The surface of this archaeal ParE, the toxin of a type II parDE toxin-antitoxin system, posed a problem of mixed chemistry. Greasy side chains on its helices and a neighboring strand lay among lysines and an arginine, so a binder had to cover hydrocarbon while accommodating positive charge. The binder here was a nanobody, and a script chose its mutations. All structures and changes in binding below were computed, and none was measured.

Target sequence: MKRLPNAWVLKMSFRVSFSSDAAEELKALSKSMQLQVLKKIAHLKENPEIGKQLTNLLKNKKSLHVGKYRVVYFVQKEDVVIARIAHRSHVYE

Starting nanobody: QVQLQESGGGLVQAGGSLRLSCAASGSISSILVATWYRQAPGKQREWVATMILDDDIDYASSVEGRFTLSRDNAKNTVYLQMNSLKPEDTAVYYCNLLSTVGEYWGQGTQVTVSS

Predicted complex (target, then binder):
């Protein structure tokens, strides 16, 4: 954190967006799990590096662990794009 | 597209109250996370309050007990009720909304609390 803060820093943080798959997958979760997932996603805005690095064909993506579910995401410019929200047994297919 | 309209700011005497509104226009799905921030001149941005869905509401210790965050889903509007205002609450207040279709910032509304 070497940058000087200014009045407009609020507009320069990472922006979160959802893929269509992730949006539908989020809606399909129980409300309790949606709450847990959204809490973890809110932390990505502050530090997108907190997820686990994935390998091979997914090398540009990371995942957050939320119970038995995984939130797969990647960072593109100033965006954190949520790609999948799925049970760990299916998410890497 | 979606635009956020913040309103309700202004000049108020210490001890007074204001209610800030943050209204989303356009095609926005359900609001997932609503957050208020504030920034006084020459200071870093300060988190004020966050509501996740309708249930999980958290406040900064400096405002807890005085500020109340609420929402009206039919109007796609989030409110910050500010009571017992102090001069140190003087700042530009910013609304941030996250939905499945995107994340949006308002332009800010000035709150000035005189002694």
């Amino acid at each position: 954190m070497k940058r000087l803060p200014n009045a407009w820093v609020l507009k320069m943080s990472f922006r979160v967006s959802f893929s269509s798959d992730a949006a539908e997958e989020l809606k399909a979760l129980s409300k309790s799990m949606q709450l847990q997932v959204l809490k973890k996603i809110a932390h990505l805005k502050e530090n997108p590096e907190i997820g686990k690095q994935l390998t091979n064909l997914l090398k540009n993506k990371k995942s957050l662990h939320v119970g038995k579910y995984r939130v797969v995401y990647f960072v593109q410019k100033e965006d954190v794009v949520i790609a999948r929200i799925a049970h760990r047994s299916h998410v890497y297919e | 597209q979606v635009q956020l309209q913040e309103s309700g700011g202004g000049l108020v005497q210490a001890g007074g109250s204001l209610r800030l509104s943050c209204a989303a226009s356009g095609s926005i799905s359900s609001i997932l996370v609503a957050t208020w921030y504030r920034q006084a001149p020459g200071k870093q941005r300060e988190w004020v309050a966050t509501m996740i869905l309708d249930d999980d509401i958290d406040y900064a210790s400096s405002v807890e007990g005085r500020f109340t965050l609420s929402r009206d889903n039919a109007k796609n509007t989030v409110y910050l009720q500010m009571n017992s205002l102090k001069p140190e609450d003087t700042a530009v207040y910013y609304c941030n909304l996250l939905s499945t279709v995107g994340e949006y910032w308002g332009q800010g509304t000035q709150v000035t609390v005189s002694s």

Residues are numbered sequentially along each chain, without an antibody numbering scheme, and mutations always refer to the nanobody. Each step was compared with the working design, the best one up to that point.

## Step 1: A tyrosine in CDR2

Once D56Y+L98I+S99I was made, the predicted interaction with the target stayed about the same, and the starting design was retained. Y56 still lay against target L35 and K39 but gave up aspartate's salt bridge to K39. I98 only grazed target F18 and K45, where leucine had rested on V16 and F18, and position 99 remained peripheral. Nanobody E103 gained a backbone hydrogen bond with target V16, perhaps offsetting these losses and that of the bond from nanobody N96 to target K45.

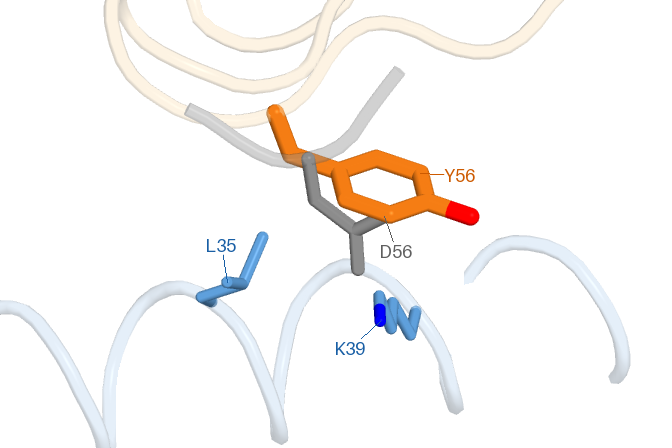
D56Y beside target L35 and K39, with the old side chain gray, the new one orange and target residues blue. Throughout, dashed lines are the polar contacts of just the one model drawn; the description keeps to bonds found in a majority of the models.

## Step 2: Methionine and glycine

The I52M+L53G+G102A variant was predicted to bind far worse, with no reliable pose. Nanobody I52 and L53 had together covered L35 and L38 on a target helix. Glycine has no side chain to offer that patch, a plausible cause, though the other mutations may have contributed.

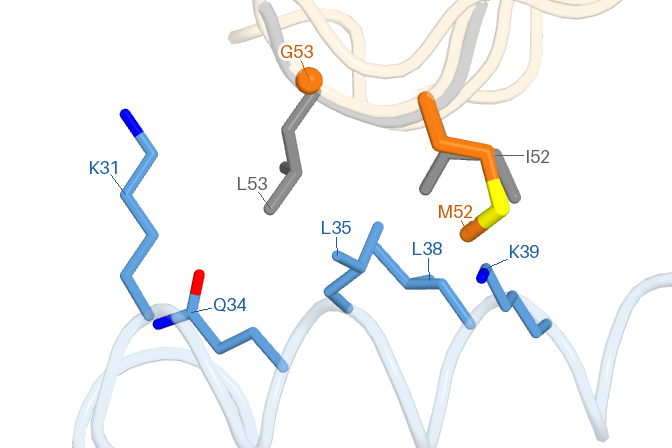
I52M+L53G overlaid on the earlier pose, near target L35 and L38.

## Step 3: Aromatics for acids

Built from the working design, D55F+D56F+E103W was the much weaker binder in the model, and it could not be placed confidently. The three acids had paired with target K31, K39 and K45, respectively. Losing one pairing had been tolerated in step 1, but trading all of them for bulky rings probably asked too much.

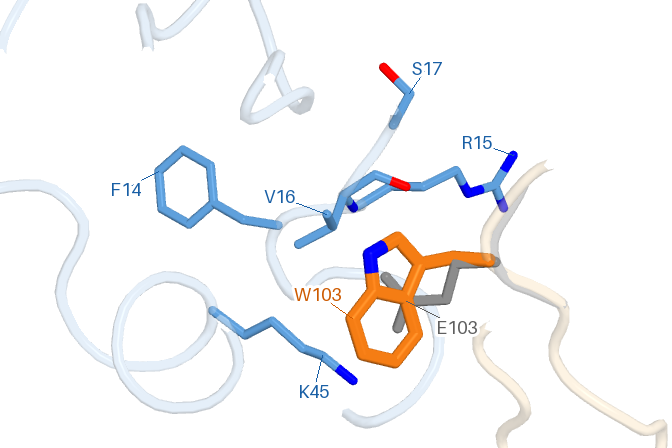
E103W overlaid on the earlier pose, near target R15, V16 and K45.

## Step 4: One more carbon each

With V33I+D54E+D55E, the predicted interaction was strengthened, and this became the working design. I33 reached target A42, whereas valine had touched L38, and nanobody L53 picked up target Q34. Position 54 made no steady contact either way, and E55 lost aspartate's salt bridge to target K31. Better nonpolar packing may explain the gain, but no mutation was tested alone.

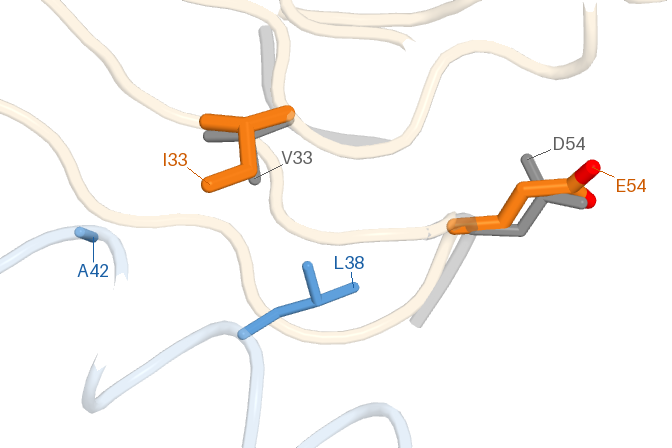
V33I+D54E, with target L38 and A42.

## Step 5: Reshaping CDR1

For L32M+I33Y+D56N, the modelled interface bound far worse. M32 kept target L26 and L38 but lost F18. Y33 left target A42 to hydrogen-bond with K45, while neutral N56 lost target K39. The new polar contact apparently could not repay the lost packing and charge pairing.

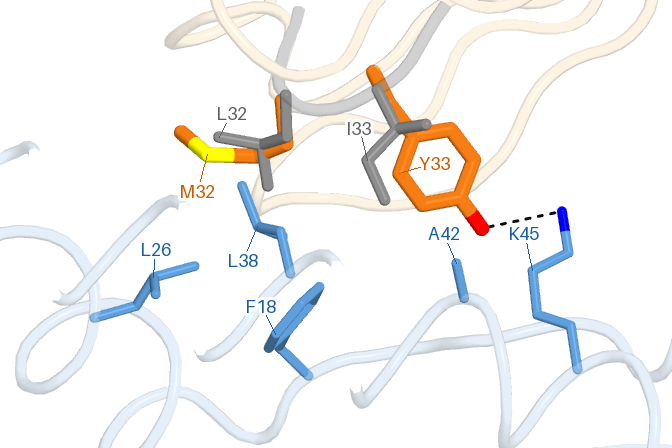
L32M+I33Y among target F18, L26, L38, A42 and K45.

## Step 6: An amide and a lysine

The L53N+L98I+T100K variant came out as a much weaker predicted binder, without a trustworthy pose. L98I had been tolerated in step 1, which cast suspicion on the others. Both put polar groups where the nanobody had met hydrocarbon, at target L35 and L38 for position 53 and at A23 for position 100.

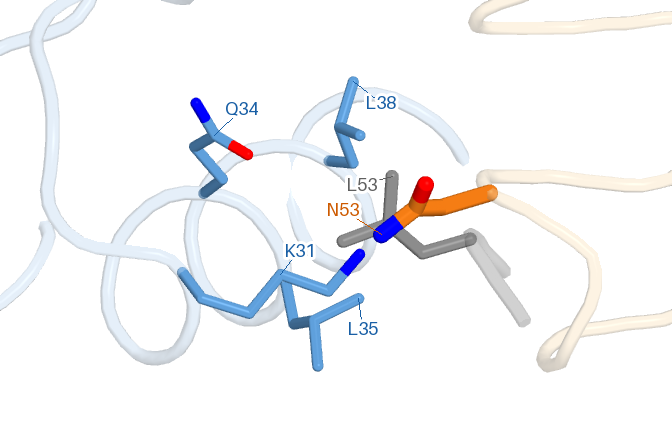
L53N near target K31, Q34, L35 and L38.

## Step 7: A phenylalanine in CDR3

Once D56N+L98F+S99I was made, the computed interaction was badly undermined and the pose became uncertain. Step 1 had tolerated both S99I and an uncharged residue at 56. A ring crowding leucine's place on target V16 and F18 was one possible cause, although D56N had also been part of step 5's decline.

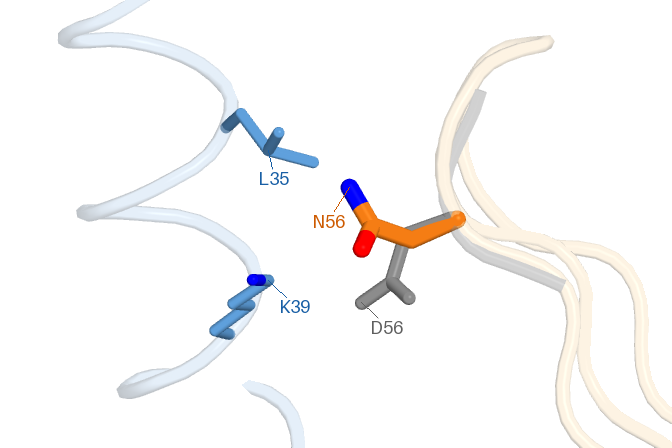
D56N overlaid on the earlier pose, beside target L35 and K39.

## Step 8: Polar residues in CDR2

The I52Q+L53K+G102V interface was expected to bind far worse, and no dependable pose emerged. The nonpolar pair covering target L35 and L38 had turned polar, with a positive charge added near target K31 and K39. That mismatch seemed likelier to matter than the change at G102, which had only brushed target V16.

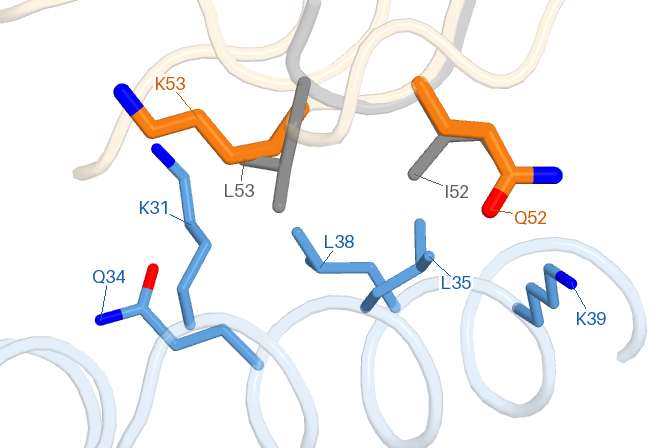
I52Q+L53K overlaid on the earlier pose, near target K31, L35, L38 and K39.

## Step 9: Shorter side chains

I33T+E55D+L98V, built from the working design, was by far the weaker predicted binder, and its pose shifted. D55 recovered the salt bridge to target K31. However, T33 lost its hold on target A42, and V98 left V16 and only skimmed F18 and K45. The packing appeared to be worth more than the restored charge pair.

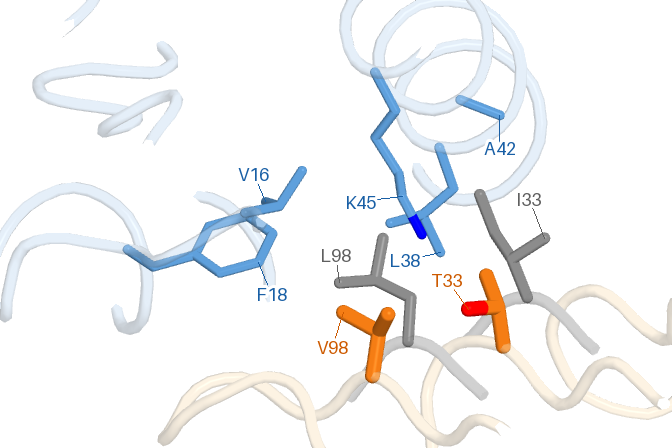
L98V+I33T with target V16, F18, L38, A42 and K45.

## Step 10: A proline in CDR3

After D56E+L98P+S99T, the predicted interaction was greatly weakened, leaving no credible pose. E56 preserved the charge that had faced target K39, and position 99 had hardly touched the target. Proline was the natural suspect, since it restricts the backbone and lacks leucine's reach toward target V16 and F18.

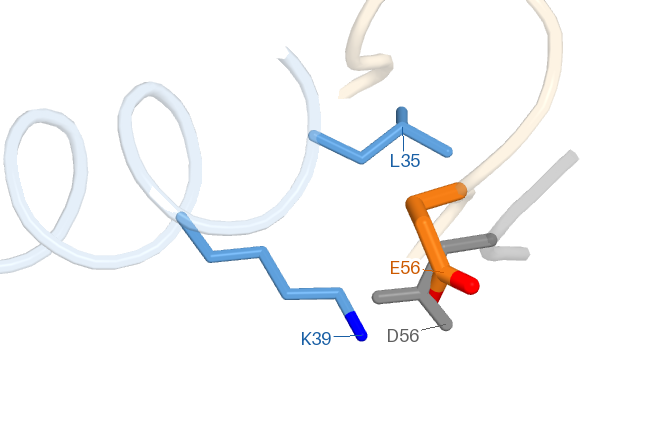
D56E beside target L35 and K39.

## Step 11: A ring at position 53

For L53F+E55D+S99I, the model had the interface binding far worse and found no firm placement. D55 had been in the starting design and I99 had been tolerated before. This suggested that a flat ring fitted target Q34, L35 and L38 less well than leucine, despite being hydrophobic.

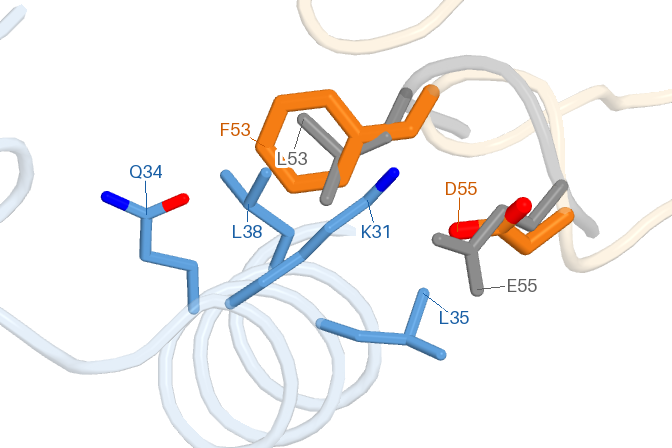
L53F+E55D near target K31, Q34, L35 and L38.

## Step 12: Both leucines

The L53G+N96T+L98F variant was a much weaker binder by prediction, with its pose unresolved. It removed a leucine from the target helix, enlarged the one on the strand, and replaced the asparagine that had hydrogen-bonded to target K45. Any of these could have been responsible.

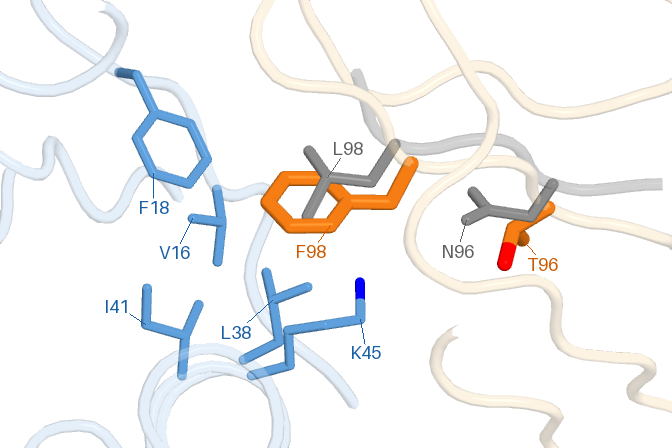
L98F+N96T near target V16, F18 and K45.

## Step 13: Tyrosine and two amides

Once L53Y+L98N+E103Q was made, the modelled interaction was severely undermined. Y53 stayed on the target helix and hydrogen-bonded to Q34, N98 bonded to the backbone of target V16, and the nanobody framework added bonds to target E46 and S13. But position 98 no longer packed on target V16 and F18, and Q103 lost glutamate's links to V16 and K45. The new hydrogen bonds seemed a poor exchange.

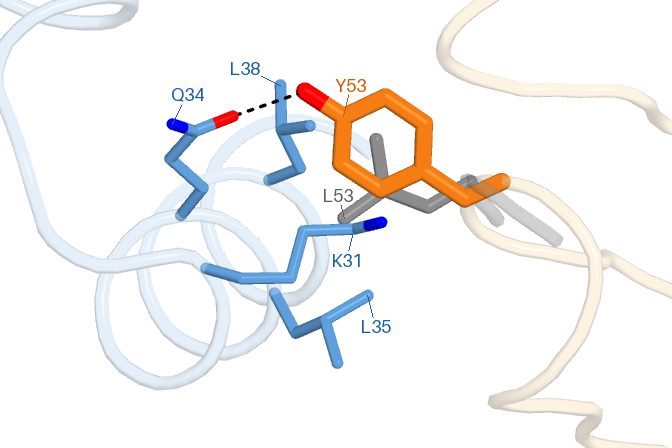
L53Y with target K31, Q34, L35 and L38.

## Step 14: An acid and two rings

The I52D+S99Y+T100F interface was computed to bind far worse, and its geometry was unreliable. Aspartate put a charge where isoleucine had covered target L35, L38 and K39, a probable cost even with a lysine nearby. The rings may also have crowded target F18 and A23.

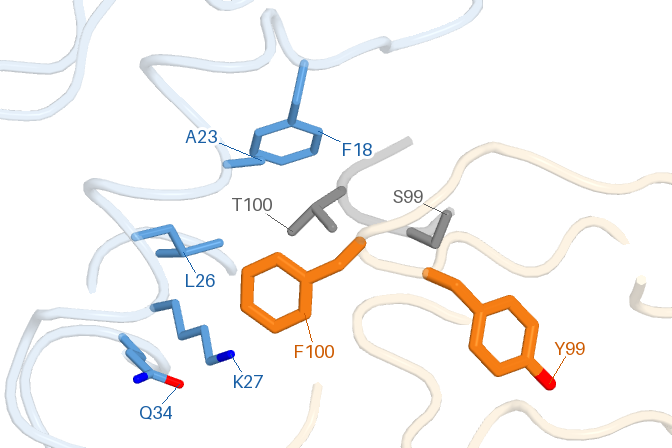
T100F+S99Y near target F18, A23 and L26.

## Step 15: Serine, aspartate and phenylalanine

Made from the working design, L53S+N96D+G102F was much the weaker binder in the prediction and had no convincing pose. Serine was probably too small and polar to cover target L35 and L38. The effects of an acid near target K45 and a ring near V16 could not be separated from this.

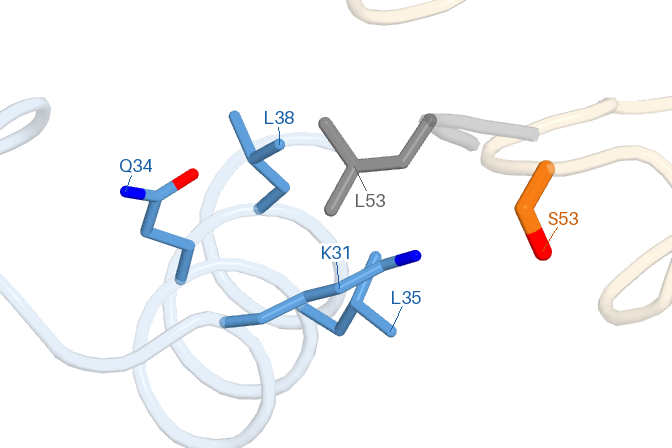
L53S near target Q34, L35 and L38.

## Step 16: Two acids in CDR3

With L32F+N96D+G102D, the predicted interaction was weakened and the pose moved. D96 turned a hydrogen bond with target K45 into a salt bridge, nanobody E55 paired with target K31, and D102 just reached target R15. F32, like methionine before it, kept target L26 and L38 but lost F18. Extra charge pairs apparently did not make up for the altered fit.

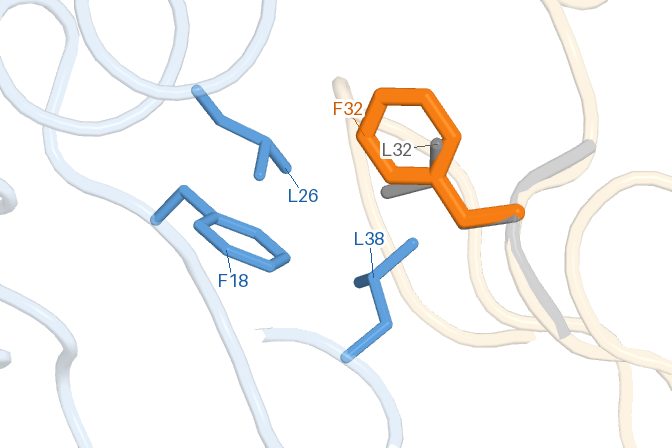
L32F among target F18, L26 and L38.

## Step 17: Small changes in CDR1 and CDR3

The S30N+T100V+E103D interface was predicted to bind better, and it became the working design. With a methyl in place of threonine's hydroxyl, V100 packed on target F18 as well as A23. The shorter D103 kept the bonds to target V16 and K45 and added a backbone hydrogen bond with R15. In the nanobody framework, Y37 gained target E46 and W105 gained S13. Position 30 had no steady contact, so the CDR3 pair was the likelier source of improvement.

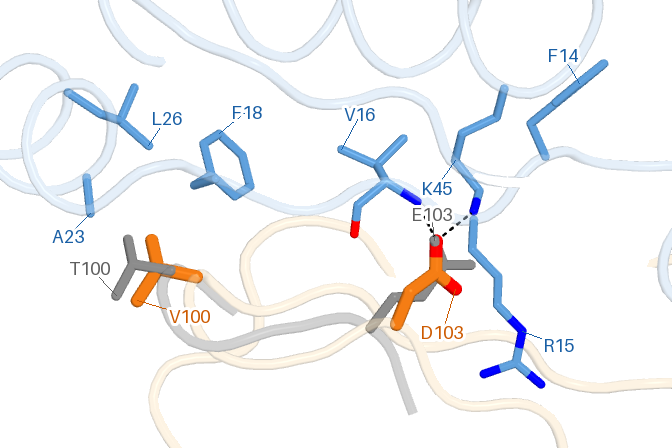
E103D+T100V with target R15, V16, F18, A23 and K45.

## Step 18: Larger residues along the helix

I33F+L53Y+E55L was built from the new working design and was a far weaker predicted binder. F33 spread beyond target L38 and A42 onto I41 and K45. Y53 hydrogen-bonded to target Q34 but left L35, which L55 now touched. Meanwhile nanobody N96 lost target K45 and L98 lost F18, suggesting that the added bulk disturbed CDR3.

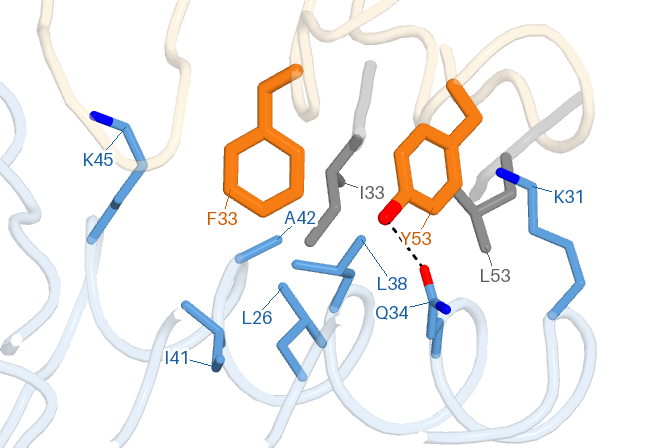
L53Y+I33F with target Q34, L38, I41, A42 and K45.

## Step 19: A tryptophan at position 103

Once I52L+L98M+D103W was made, the predicted interaction fell sharply and no pose was secure. The first two mutations reshaped nonpolar contacts on the target helix and strand. Tryptophan, as in step 3, displaced an acid that had engaged target R15, V16 and K45, making it a likely but unproven cause.

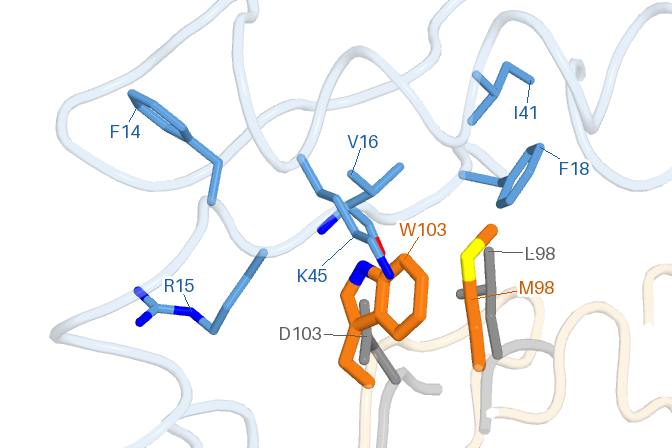
D103W+L98M near target R15, V16, F18 and K45.

## What this target wanted

The best design came from step 17 and carried S30N+V33I+D54E+D55E+T100V+E103D. It was predicted to bind far better than the start, with moderate confidence in its interface.

Final nanobody: QVQLQESGGGLVQAGGSLRLSCAASGSISNILIATWYRQAPGKQREWVATMILEEDIDYASSVEGRFTLSRDNAKNTVYLQMNSLKPEDTAVYYCNLLSVVGDYWGQGTQVTVSS

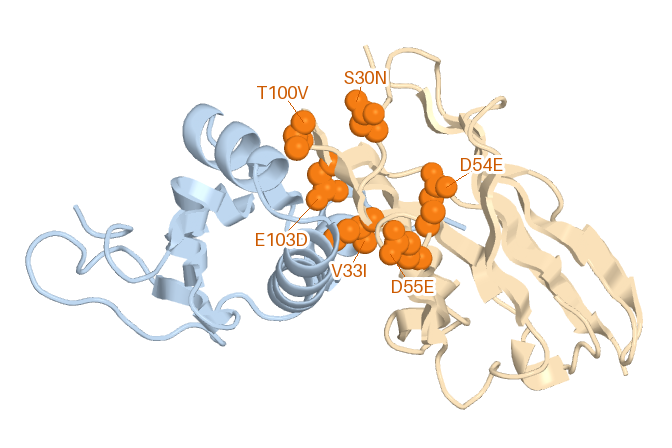
The final complex, with the target pale blue, the nanobody pale orange and the changed side chains as orange spheres.

The predictions favored medium-sized, branched, nonpolar side chains at the center. Nanobody I52 and L53 covered target L35 and L38, I33 met L38 and A42, and L32 spanned F18 and L38. In CDR3, L98 lay on target V16 and F18, and V100 on F18 and A23.

Around that core, they favored a short acid at nanobody position 103 for target R15, V16 and K45, with N96 also bonding to K45. Nanobody D56 paired with target K39, though tyrosine was tolerated there in one combination, and a salt bridge to target K31 appeared dispensable. Framework residues Y37, R45 and W105 extended the interface to target E46, V9 and M12, and S13, respectively.

Because mutations always came in groups, the warnings were inferences. The predictions argued against aromatic rings in the nonpolar core or at position 103, against polar or tiny residues at 52, 53 and 98, and against giving up well-fitted packing for another hydrogen bond or salt bridge.